The target is a CopC domain-containing protein from Deinococcaceae.

Target sequence: MRKILTLLTATLLSFALAHAELEKASPAEGAKIPAPRQVVLSFTEGVQVRFSTFKVYRVGDSGDRLKVNGLAGQLVTKVLDLKNDAASRADLGLVARTGTHDEVTLRLRSKLQPGAYVVMWKALSDDSHPVTGYYVFDVH

Starting binder sequence: DEEAQREYRRQRLRKLAAIGGGPVTLDLAILDRLNLIERYYRAKARLAELRRSNDIDAERIRLYVEFLEVEIAESFEDVLEAYAAQ

The two are predicted to dock like this:
């Protein structure tokens, strides 16, 4: 009885503080669209944006989805924690750079080449566990 | 957005106020400070863990801990001012 109650209490506390997971995105994952002006990401929890990382990079030419997603994952590993990479980025950074937001907006450069683009993040919520994720969209 | 954060806090306060009476505003202010303190100690524990594993995120969490320290200090002053205004 004591161990069951303790386990249940610990489980309930875990649900009270949850990781920020991506709920919705514009452009959506896998979208094939003209060059957008921004990326909007909606998270399941409030994101501490000042202590989070958000980036967009060009992966390369559009192509086979499995191959492009693999290349995108390799790129994320290489650049997600990279500092001083503004010149290499397709984004211009966050619109709101401080505070807690469940919706995050990145401005994009106005002259995006056609190709595959990766949206990547390391998002910090109040539970102090950053969550890493990424997805790809195509610009034609 | 700062306004969205303030609105969230107001909604939480209204929910708690619907449960109780009397000096509910002070009780809710204290509860908010206890929540900040809990987040602070949780972040400190995470920082210690990340430092032991030499995790690249240790610096990120250190900065978050420092931010929470300031938030706690400023929030305590707000409560004292509310008491003095009574």
């Amino acid at each position: 009885m004591r161990k069951i109650l303790t386990l249940l209490t610990a489980t309930l506390l875990s649900f009270a503080l949850a990781h920020a997971e991506l709920e919705k995105a514009s452009p959506a994952e896998g979208a094939k669209i003209p060059a957008p002006r921004q990326v909007v990401l909606s998270f399941t929890e409030g994101v501490q944006v000042r202590f989070s990382t958000f980036k967009v990079y060009r992966v390369g030419d559009s192509g086979d989805r499995l191959k492009v997603n693999g290349l995108a994952g390799q790129l994320v590993t290489k650049v997600l924690d990279l500092k001083n990479d503004a010149a290499s980025r397709a984004d211009l950074g966050l619109v709101a750079r401080t505070g807690t937001h469940d919706e995050v907006t990145l401005r994009l450069r106005s002259k995006l080449q056609p190709g595959a683009y990766v949206v990547m993040w390391k998002a910090l919520s109040d539970d102090s566990h950053p969550v890493t994720g990424y997805y790809v969209f195509d610009v034609h | 957005d700062e306004e969205a954060q303030r609105e969230y806090r107001r909604q939480r306060l209204r929910k708690l106020a619907a449960i109780g009476g009397g000096p509910v505003t002070l009780d809710l202010a204290i509860l908010d400070r206890l929540n900040l303190i809990e987040r602070y100690y949780r972040a400190k524990a995470r920082l210690a863990e990340l430092r032991r594993s030499n995790d690249i995120d240790a610096e990120r969490i250190r900065l978050y801990v420092e931010f929470l320290e300031v938030e706690i200090a400023e929030s305590f002053e707000d409560v004292l001012e509310a008491y003095a205004a009574q």

All structures and binding outcomes here are computed predictions, not measurements.

The first variant combines E2->D, I56->V, L63->A and F67->L. In the starting binder, E2 has no steady contact, I56 rests against the target's D81, and L63 and F67 both lie against the target's F51. Introducing these mutations lowers the predicted affinity. The binder shifts, bringing its Q5 to the target's G99 and T100. A63 and L67 still reach F51, but V56 only grazes the target. Smaller side chains may fill the interface less well, though no one mutation can be blamed.

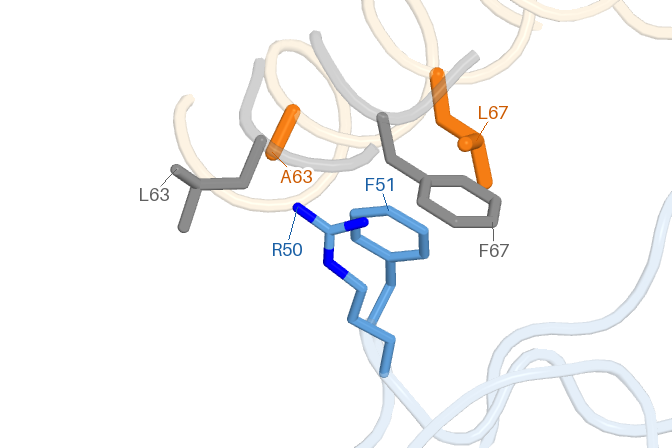
F67->L and L63->A near the target's R50 and F51, with old side chains in gray, new ones in orange and target residues in blue. Only one of the repeated predictions is pictured each time, with dashes for its possible hydrogen bonds; a bond that most other predictions lack is treated as absent in the text.

Next come D1->S, R42->M and R60->A. The binder's D1 has no steady contact, and its R42 touches the target's L17 and D127. Its R60 lies against the target's F51 and K122, hydrogen bonds to T53 and the F51 backbone, and forms a salt bridge with D81. The changes seem to hurt predicted binding badly, leaving no reliable placement for the binder. Alanine can make none of R60's polar bonds, which makes it the leading suspect.

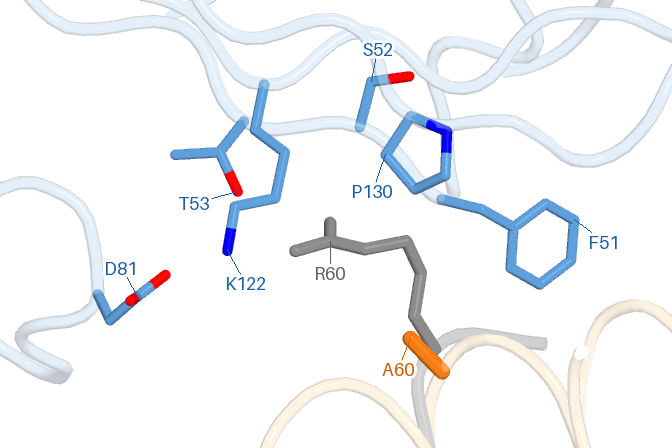
R60->A with the target's F51, T53, D81 and K122.

Now I56->V is tried alone, shortening the loop residue that touches the target's D81. Given this mutation, the variant is expected to fall short of the parent sequence in binding. V56 only brushes the target's D81 and K122, and the binder's R42 loses touch with the target's D127. Isoleucine's extra carbon apparently helps seat this loop.

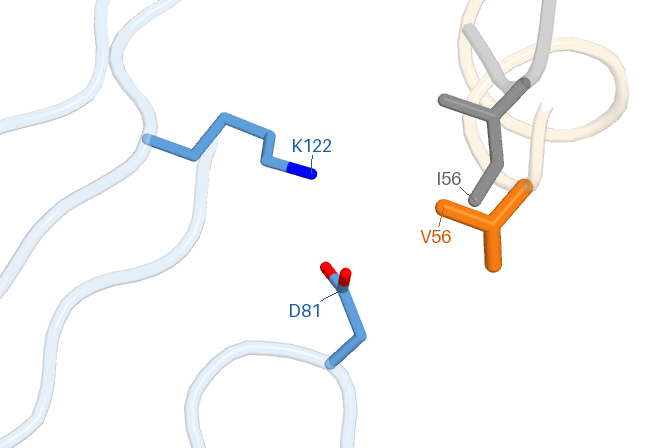
I56->V beside the target's D81 and K122.

The next variant carries D1->F, I56->M and Y64->R. Besides the free D1 and the I56 contact with the target's D81, this alters Y64, whose ring sits against the target's Q48, F51 and L124. Introducing the three sharply lowers predicted affinity, and no dependable complex emerges. A charged arginine probably suits the greasy F51 and L124 poorly, though M56 could contribute too.

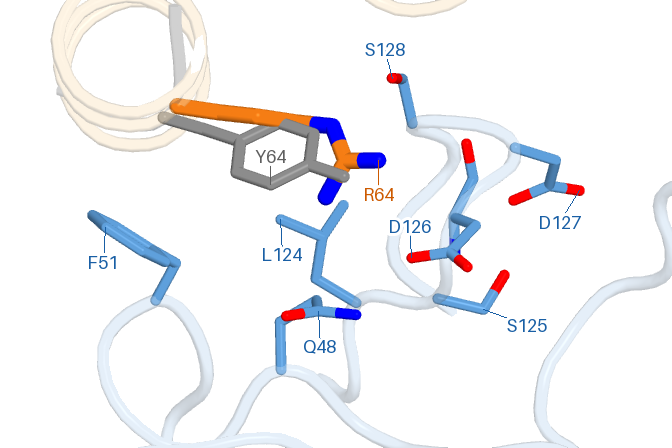
Y64->R, laid onto the parent's pose, with the target's Q48, F51 and L124.

D1->E, R39->K and R60->Q follow. D1 has no steady partner, while the binder's R39 and R60 form salt bridges with the target's D126 and D81, respectively. These changes seem to do serious harm, as the prediction cannot settle on a bound position. Lysine keeps the charge at 39, whereas glutamine is shorter than arginine and neutral, so position 60 is the likelier cause.

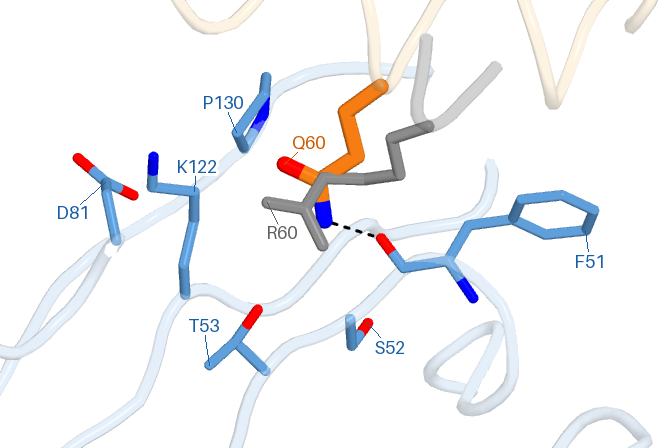
R60->Q with the target's F51, T53, D81 and K122.

Y8->E replaces a tyrosine in the binder's first helix that has no steady contact with the target. With it, the variant is expected to bind better than the parent sequence. E8 makes no steady contact either, although the binder's E2 now touches the target's T98. The contacts do little to explain the gain. This variant becomes the parent sequence.

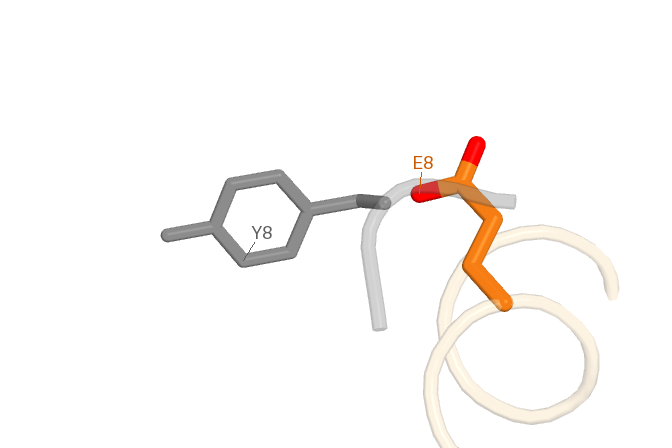
Y8->E, with the old binder laid onto the new pose and no target residue close enough to draw.

On this background come D1->K, Q5->H, L34->Y and D57->N. The binder's D1 grazes the target's T98, G99 and H101, Q5 hydrogen bonds to the target's T100 backbone, and L34 has no steady contact. D57 forms a salt bridge with the target's K122, despite the like charge of the target's D81 nearby. Introducing the set greatly lowers predicted affinity and leaves the binder's position uncertain. Neutral asparagine cannot keep that salt bridge, one plausible cause among several.

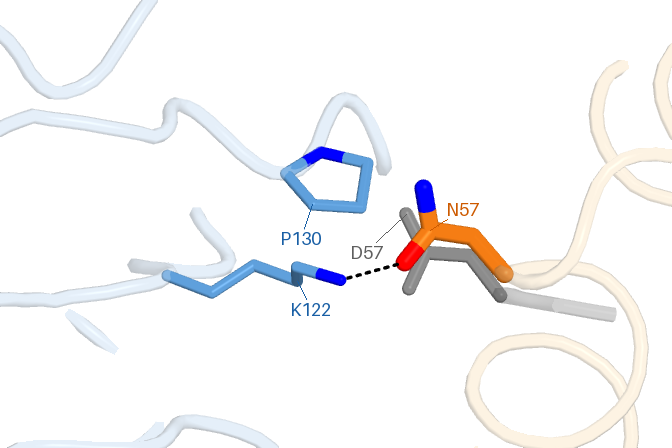
D57->N near the target's K122 and P130.

Another variant takes D1->M, D57->S and F67->V, changing the lightly touching first residue, the partner of the target's K122 and a ring that lies against the target's F51. The changes seem to hurt modelled binding severely, with no trustworthy complex. Serine removes the charge and valine removes the ring, and either loss could matter.

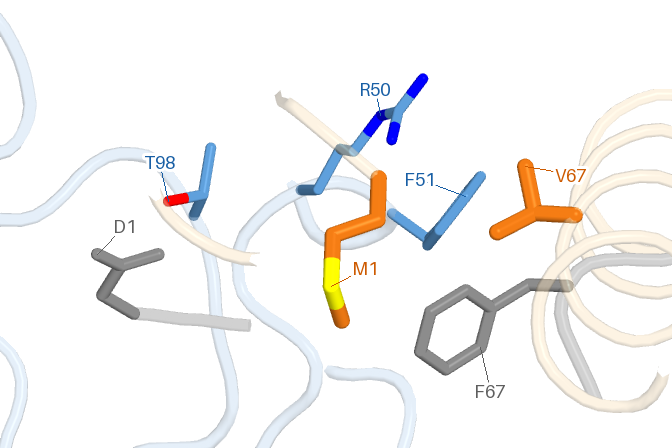
F67->V and D1->M with the target's R50, F51 and T98.

Next are R12->E, D32->F and Y64->W. The binder's R12 and D32 have no steady contacts, while Y64 meets the target's Q48, F51 and L124. Given these mutations, the variant is expected to surpass the parent sequence in binding. W64 keeps those neighbors and adds a hydrogen bond to the target's S128, while E12 and F32 stay out of contact. The binder shifts, and its E2 lets go of the target's R50 and T98. Tryptophan's broader ring and NH donor are an appealing explanation, but its effect is not isolated. All three mutations are carried forward.

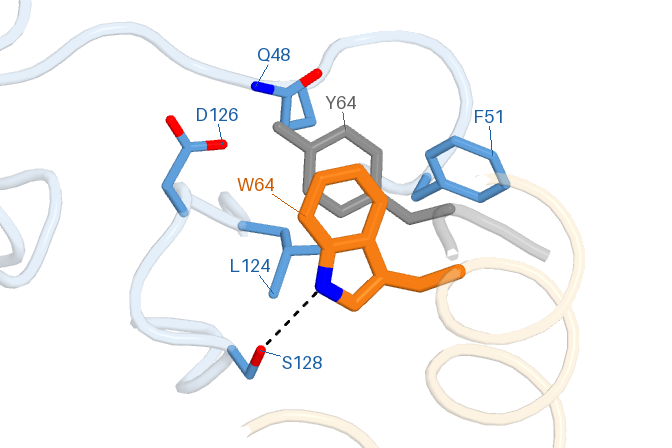
Y64->W among the target's Q48, F51, L124 and S128.

L16->R changes a first-helix leucine with no steady target contact. Introducing it lowers predicted affinity dramatically, and the binder no longer has a credible placement. Lost contacts cannot explain this. Perhaps the leucine supports the binder's own fold, or a charge sits badly near the target's hydrophobic N-terminal helix.

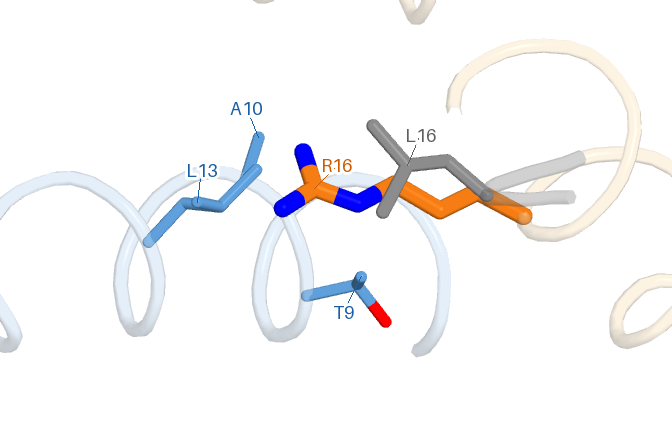
L16->R, laid onto the parent's pose, near the target's T9, A10 and L13.

R60->A now appears by itself, removing the arginine that links the target's F51, T53, D81 and K122. The change seems to hurt predicted binding a great deal. A60 merely grazes F51, and the hydrogen bonds and salt bridge are gone. With no other mutation involved, this is direct support for R60 as an anchor, probably because it combines reach, positive charge and hydrogen bond donors.

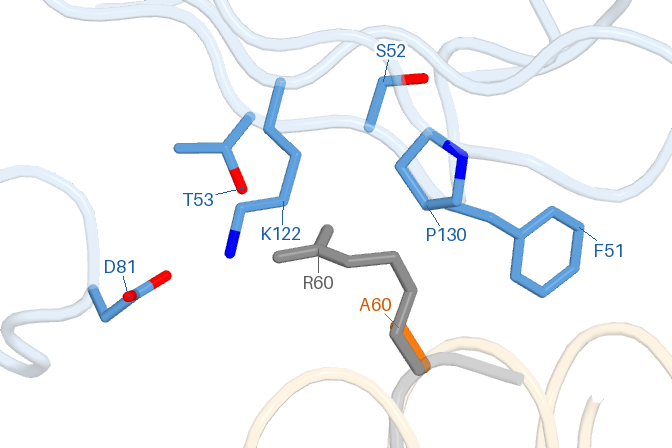
R60->A shown against the target's F51, T53, D81 and K122.

The next set is Q5->T, R42->L, R60->F and F67->A. In the parent sequence, Q5 brushes the target's R50, R42 touches the target's L17, R60 holds its polar network, and F67 lies against the target's F51. This variant is expected to fall far short of the parent in binding, and it has no convincing bound arrangement. Phenylalanine offers bulk at 60 but none of arginine's polar bonds, and losing the ring at 67 may add to the damage.

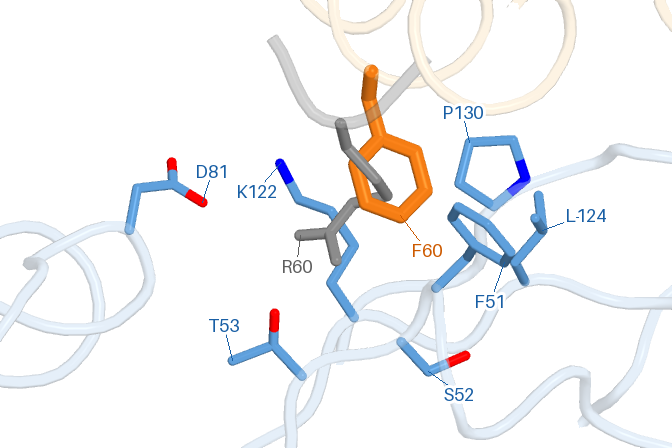
R60->F with the target's F51, T53, D81 and K122.

E8->Y, G21->A, I56->R and L63->W are tried together. The binder's E8 now skims the target's T98 and G99, G21 has no steady contact, and I56 and L63 touch the target's D81 and F51, respectively. Introducing them cuts predicted affinity steeply, with no reliable docking. Restoring Y8 undoes an earlier gain, and the larger residues at 56 and 63 may crowd the interface, but these effects cannot be separated.

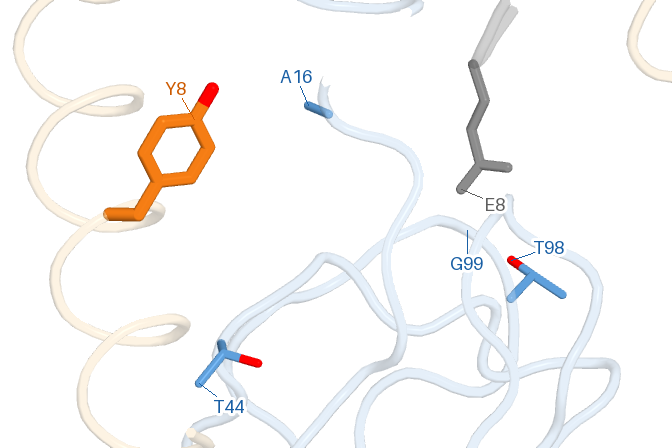
E8->Y, laid onto the parent's pose, near the target's T98 and G99.

Then come G20->N, R42->V and L63->Q. The binder's G20 has no steady contact, R42 touches the target's L17, and L63 touches the target's F51. The changes seem to do little or nothing to predicted binding, so the parent sequence stays. N20 remains free, V42 lightly meets the target's D127 and S128, and Q63 still lies against F51. The binder's Q5 also gains a hydrogen bond to the target's R50. Positions 42 and 63 appear to have some latitude, unless gains and losses are cancelling.

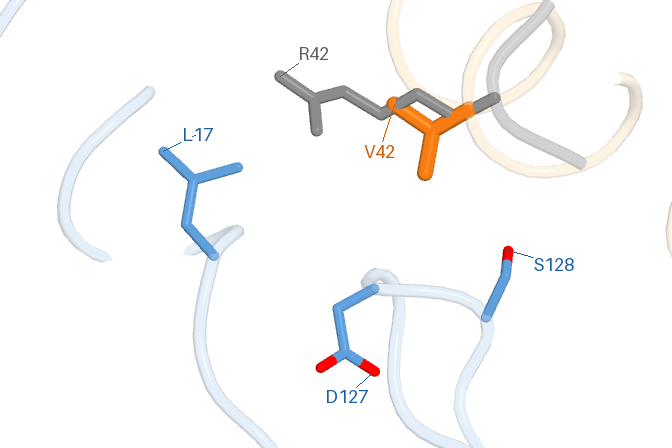
R42->V near the target's L17, D127 and S128.

G22->Q, L28->Y and W64->T alter two binder residues without steady contacts, plus the tryptophan that meets the target's Q48, F51, L124 and S128. Given these mutations, the variant is expected to bind far more weakly than the parent sequence, and its position on the target is unresolved. Threonine is probably too small to cover that patch. As with arginine earlier, the loss of the ring at 64 coincides with a large drop, though again alongside other changes.

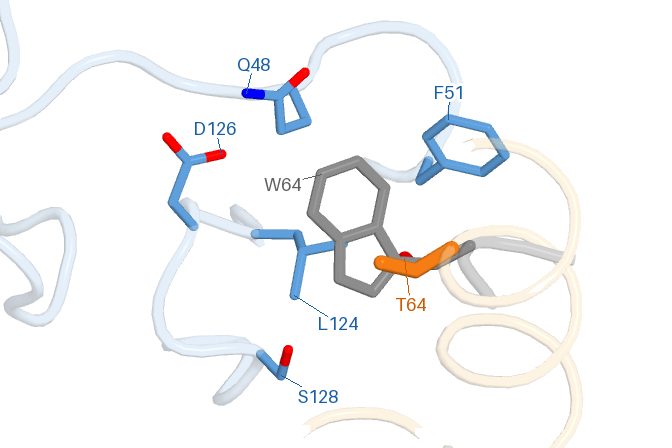
W64->T, laid onto the parent's pose, with the target's Q48, F51, L124 and S128.

The next variant has D27->W, L31->T and D57->E. The binder's D27 and L31 have no steady contacts, and D57 pairs with the target's K122. Introducing these mutations strongly lowers predicted affinity. Yet E57 keeps the salt bridge and touches the target's P130, T31 reaches the target's T11, and W27 stays free. The binder shifts, its I61 losing P130 while its E2 and L28 pick up the target's T98 and L8. The contacts give no clear cause, but keeping the charge at 57 does not guarantee the predicted fit.

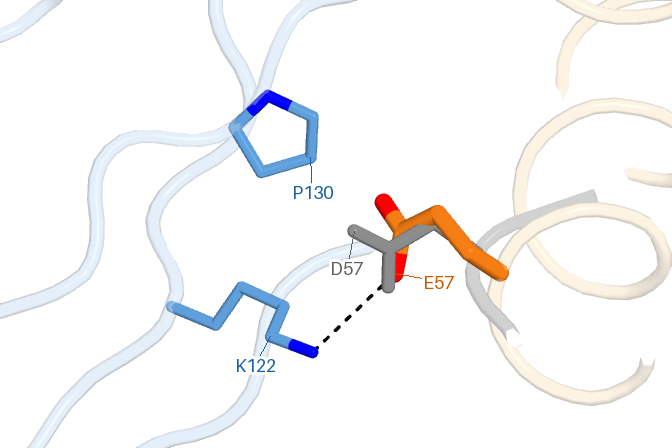
D57->E beside the target's K122 and P130.

R60->P puts proline in place of the third-helix arginine that bonds to the target's F51, T53 and D81. The change seems to be very damaging in the prediction, which finds no dependable binding position. Like the other replacements here, proline cannot supply arginine's charge and reach, and it may also distort the helix.

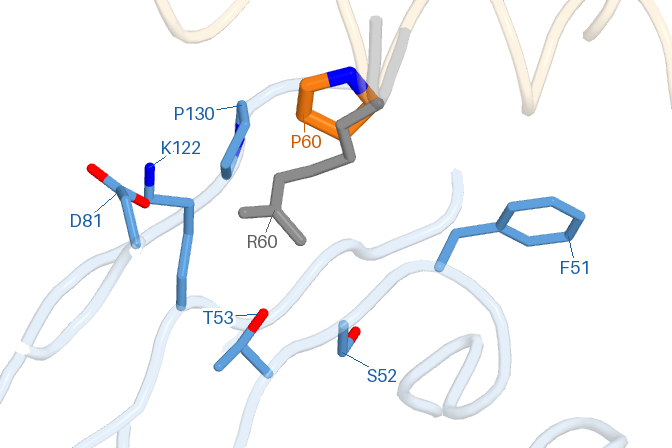
R60->P with the target's F51, T53, D81 and K122.

Next come N35->S, R39->K, A58->V and F76->I. The binder's N35 grazes the target's L13, R39 forms a salt bridge with the target's D126, and A58 and F76 have no steady contacts. With these mutations, the variant is expected to outdo the parent sequence in binding. S35 still grazes L13, K39 keeps the salt bridge, and V58 and I76 stay out of contact, so the contacts do not explain the gain. Lysine's success here does fit the suspicion that R60->Q was the trouble when R39->K first appeared. All four mutations join the parent sequence.

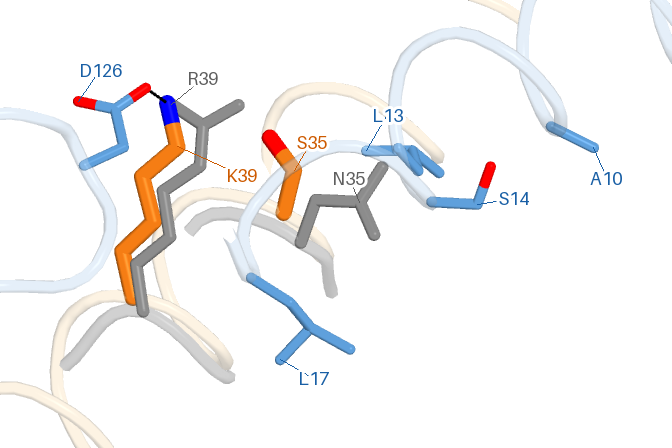
R39->K and N35->S near the target's L13, L17 and D126.

I19->A trims a first-helix residue with no steady target contact. Introducing it keeps predicted affinity about where it was. A19 has no steady contact either, suggesting that this side chain adds little at the interface. The mutation is not kept.

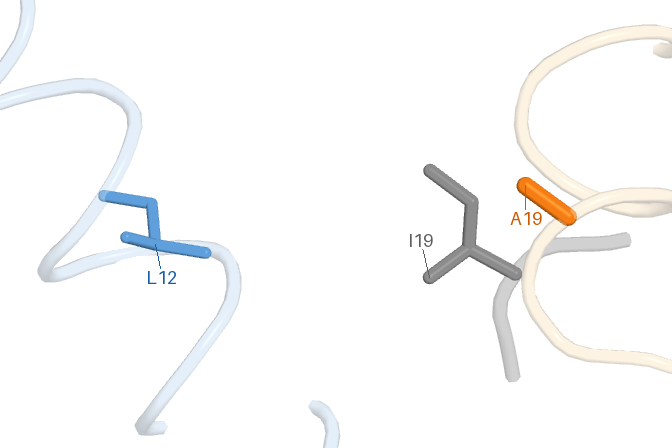
I19->A near the target's L12.

The best design overall is therefore the parent sequence carrying Y8->E, R12->E, D32->F, N35->S, R39->K, A58->V, Y64->W and F76->I. It is predicted to bind far better than the starting binder, with a confidently modelled interface.

Final binder sequence: DEEAQREERRQELRKLAAIGGGPVTLDLAILFRLSLIEKYYRAKARLAELRRSNDIDVERIRLWVEFLEVEIAESIEDVLEAYAAQ

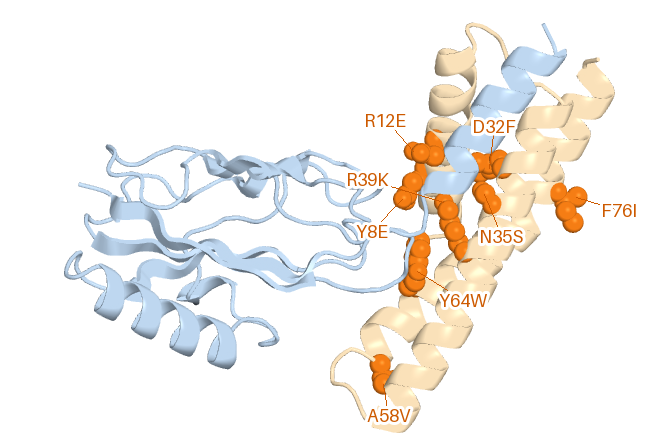
The whole final complex, with the target in pale blue, the binder in pale orange and side chains that differ from the start as orange spheres.

The predictions favor a binder whose third helix covers the target's F51 and L124. The clearest requirement is arginine at binder position 60, bonding to the target's T53, D81 and F51 backbone. Around it they favor a large aromatic at 64, with tryptophan also reaching the target's S128, and the best design keeps hydrophobic I61, L63 and F67, although glutamine is tolerated at 63. In the preceding loop, isoleucine beats valine at 56, and aspartate at 57 pairs with the target's K122, though D57 was never changed alone.

Farther out, the predictions favor keeping a positive side chain at binder position 39, arginine or lysine, opposite the target's D126, and glutamate over tyrosine at 8, which in the final model hydrogen bonds to the target's G99 backbone. That model also has the binder's R46 against the target's S128 and H129, D27 paired with the target's R2, and L31 against the target's T9 and L13. The predictions argue against replacing R60, shortening I56 or putting arginine at 16 and, less directly, against removing the rings at 64 and 67 or the charge at 57.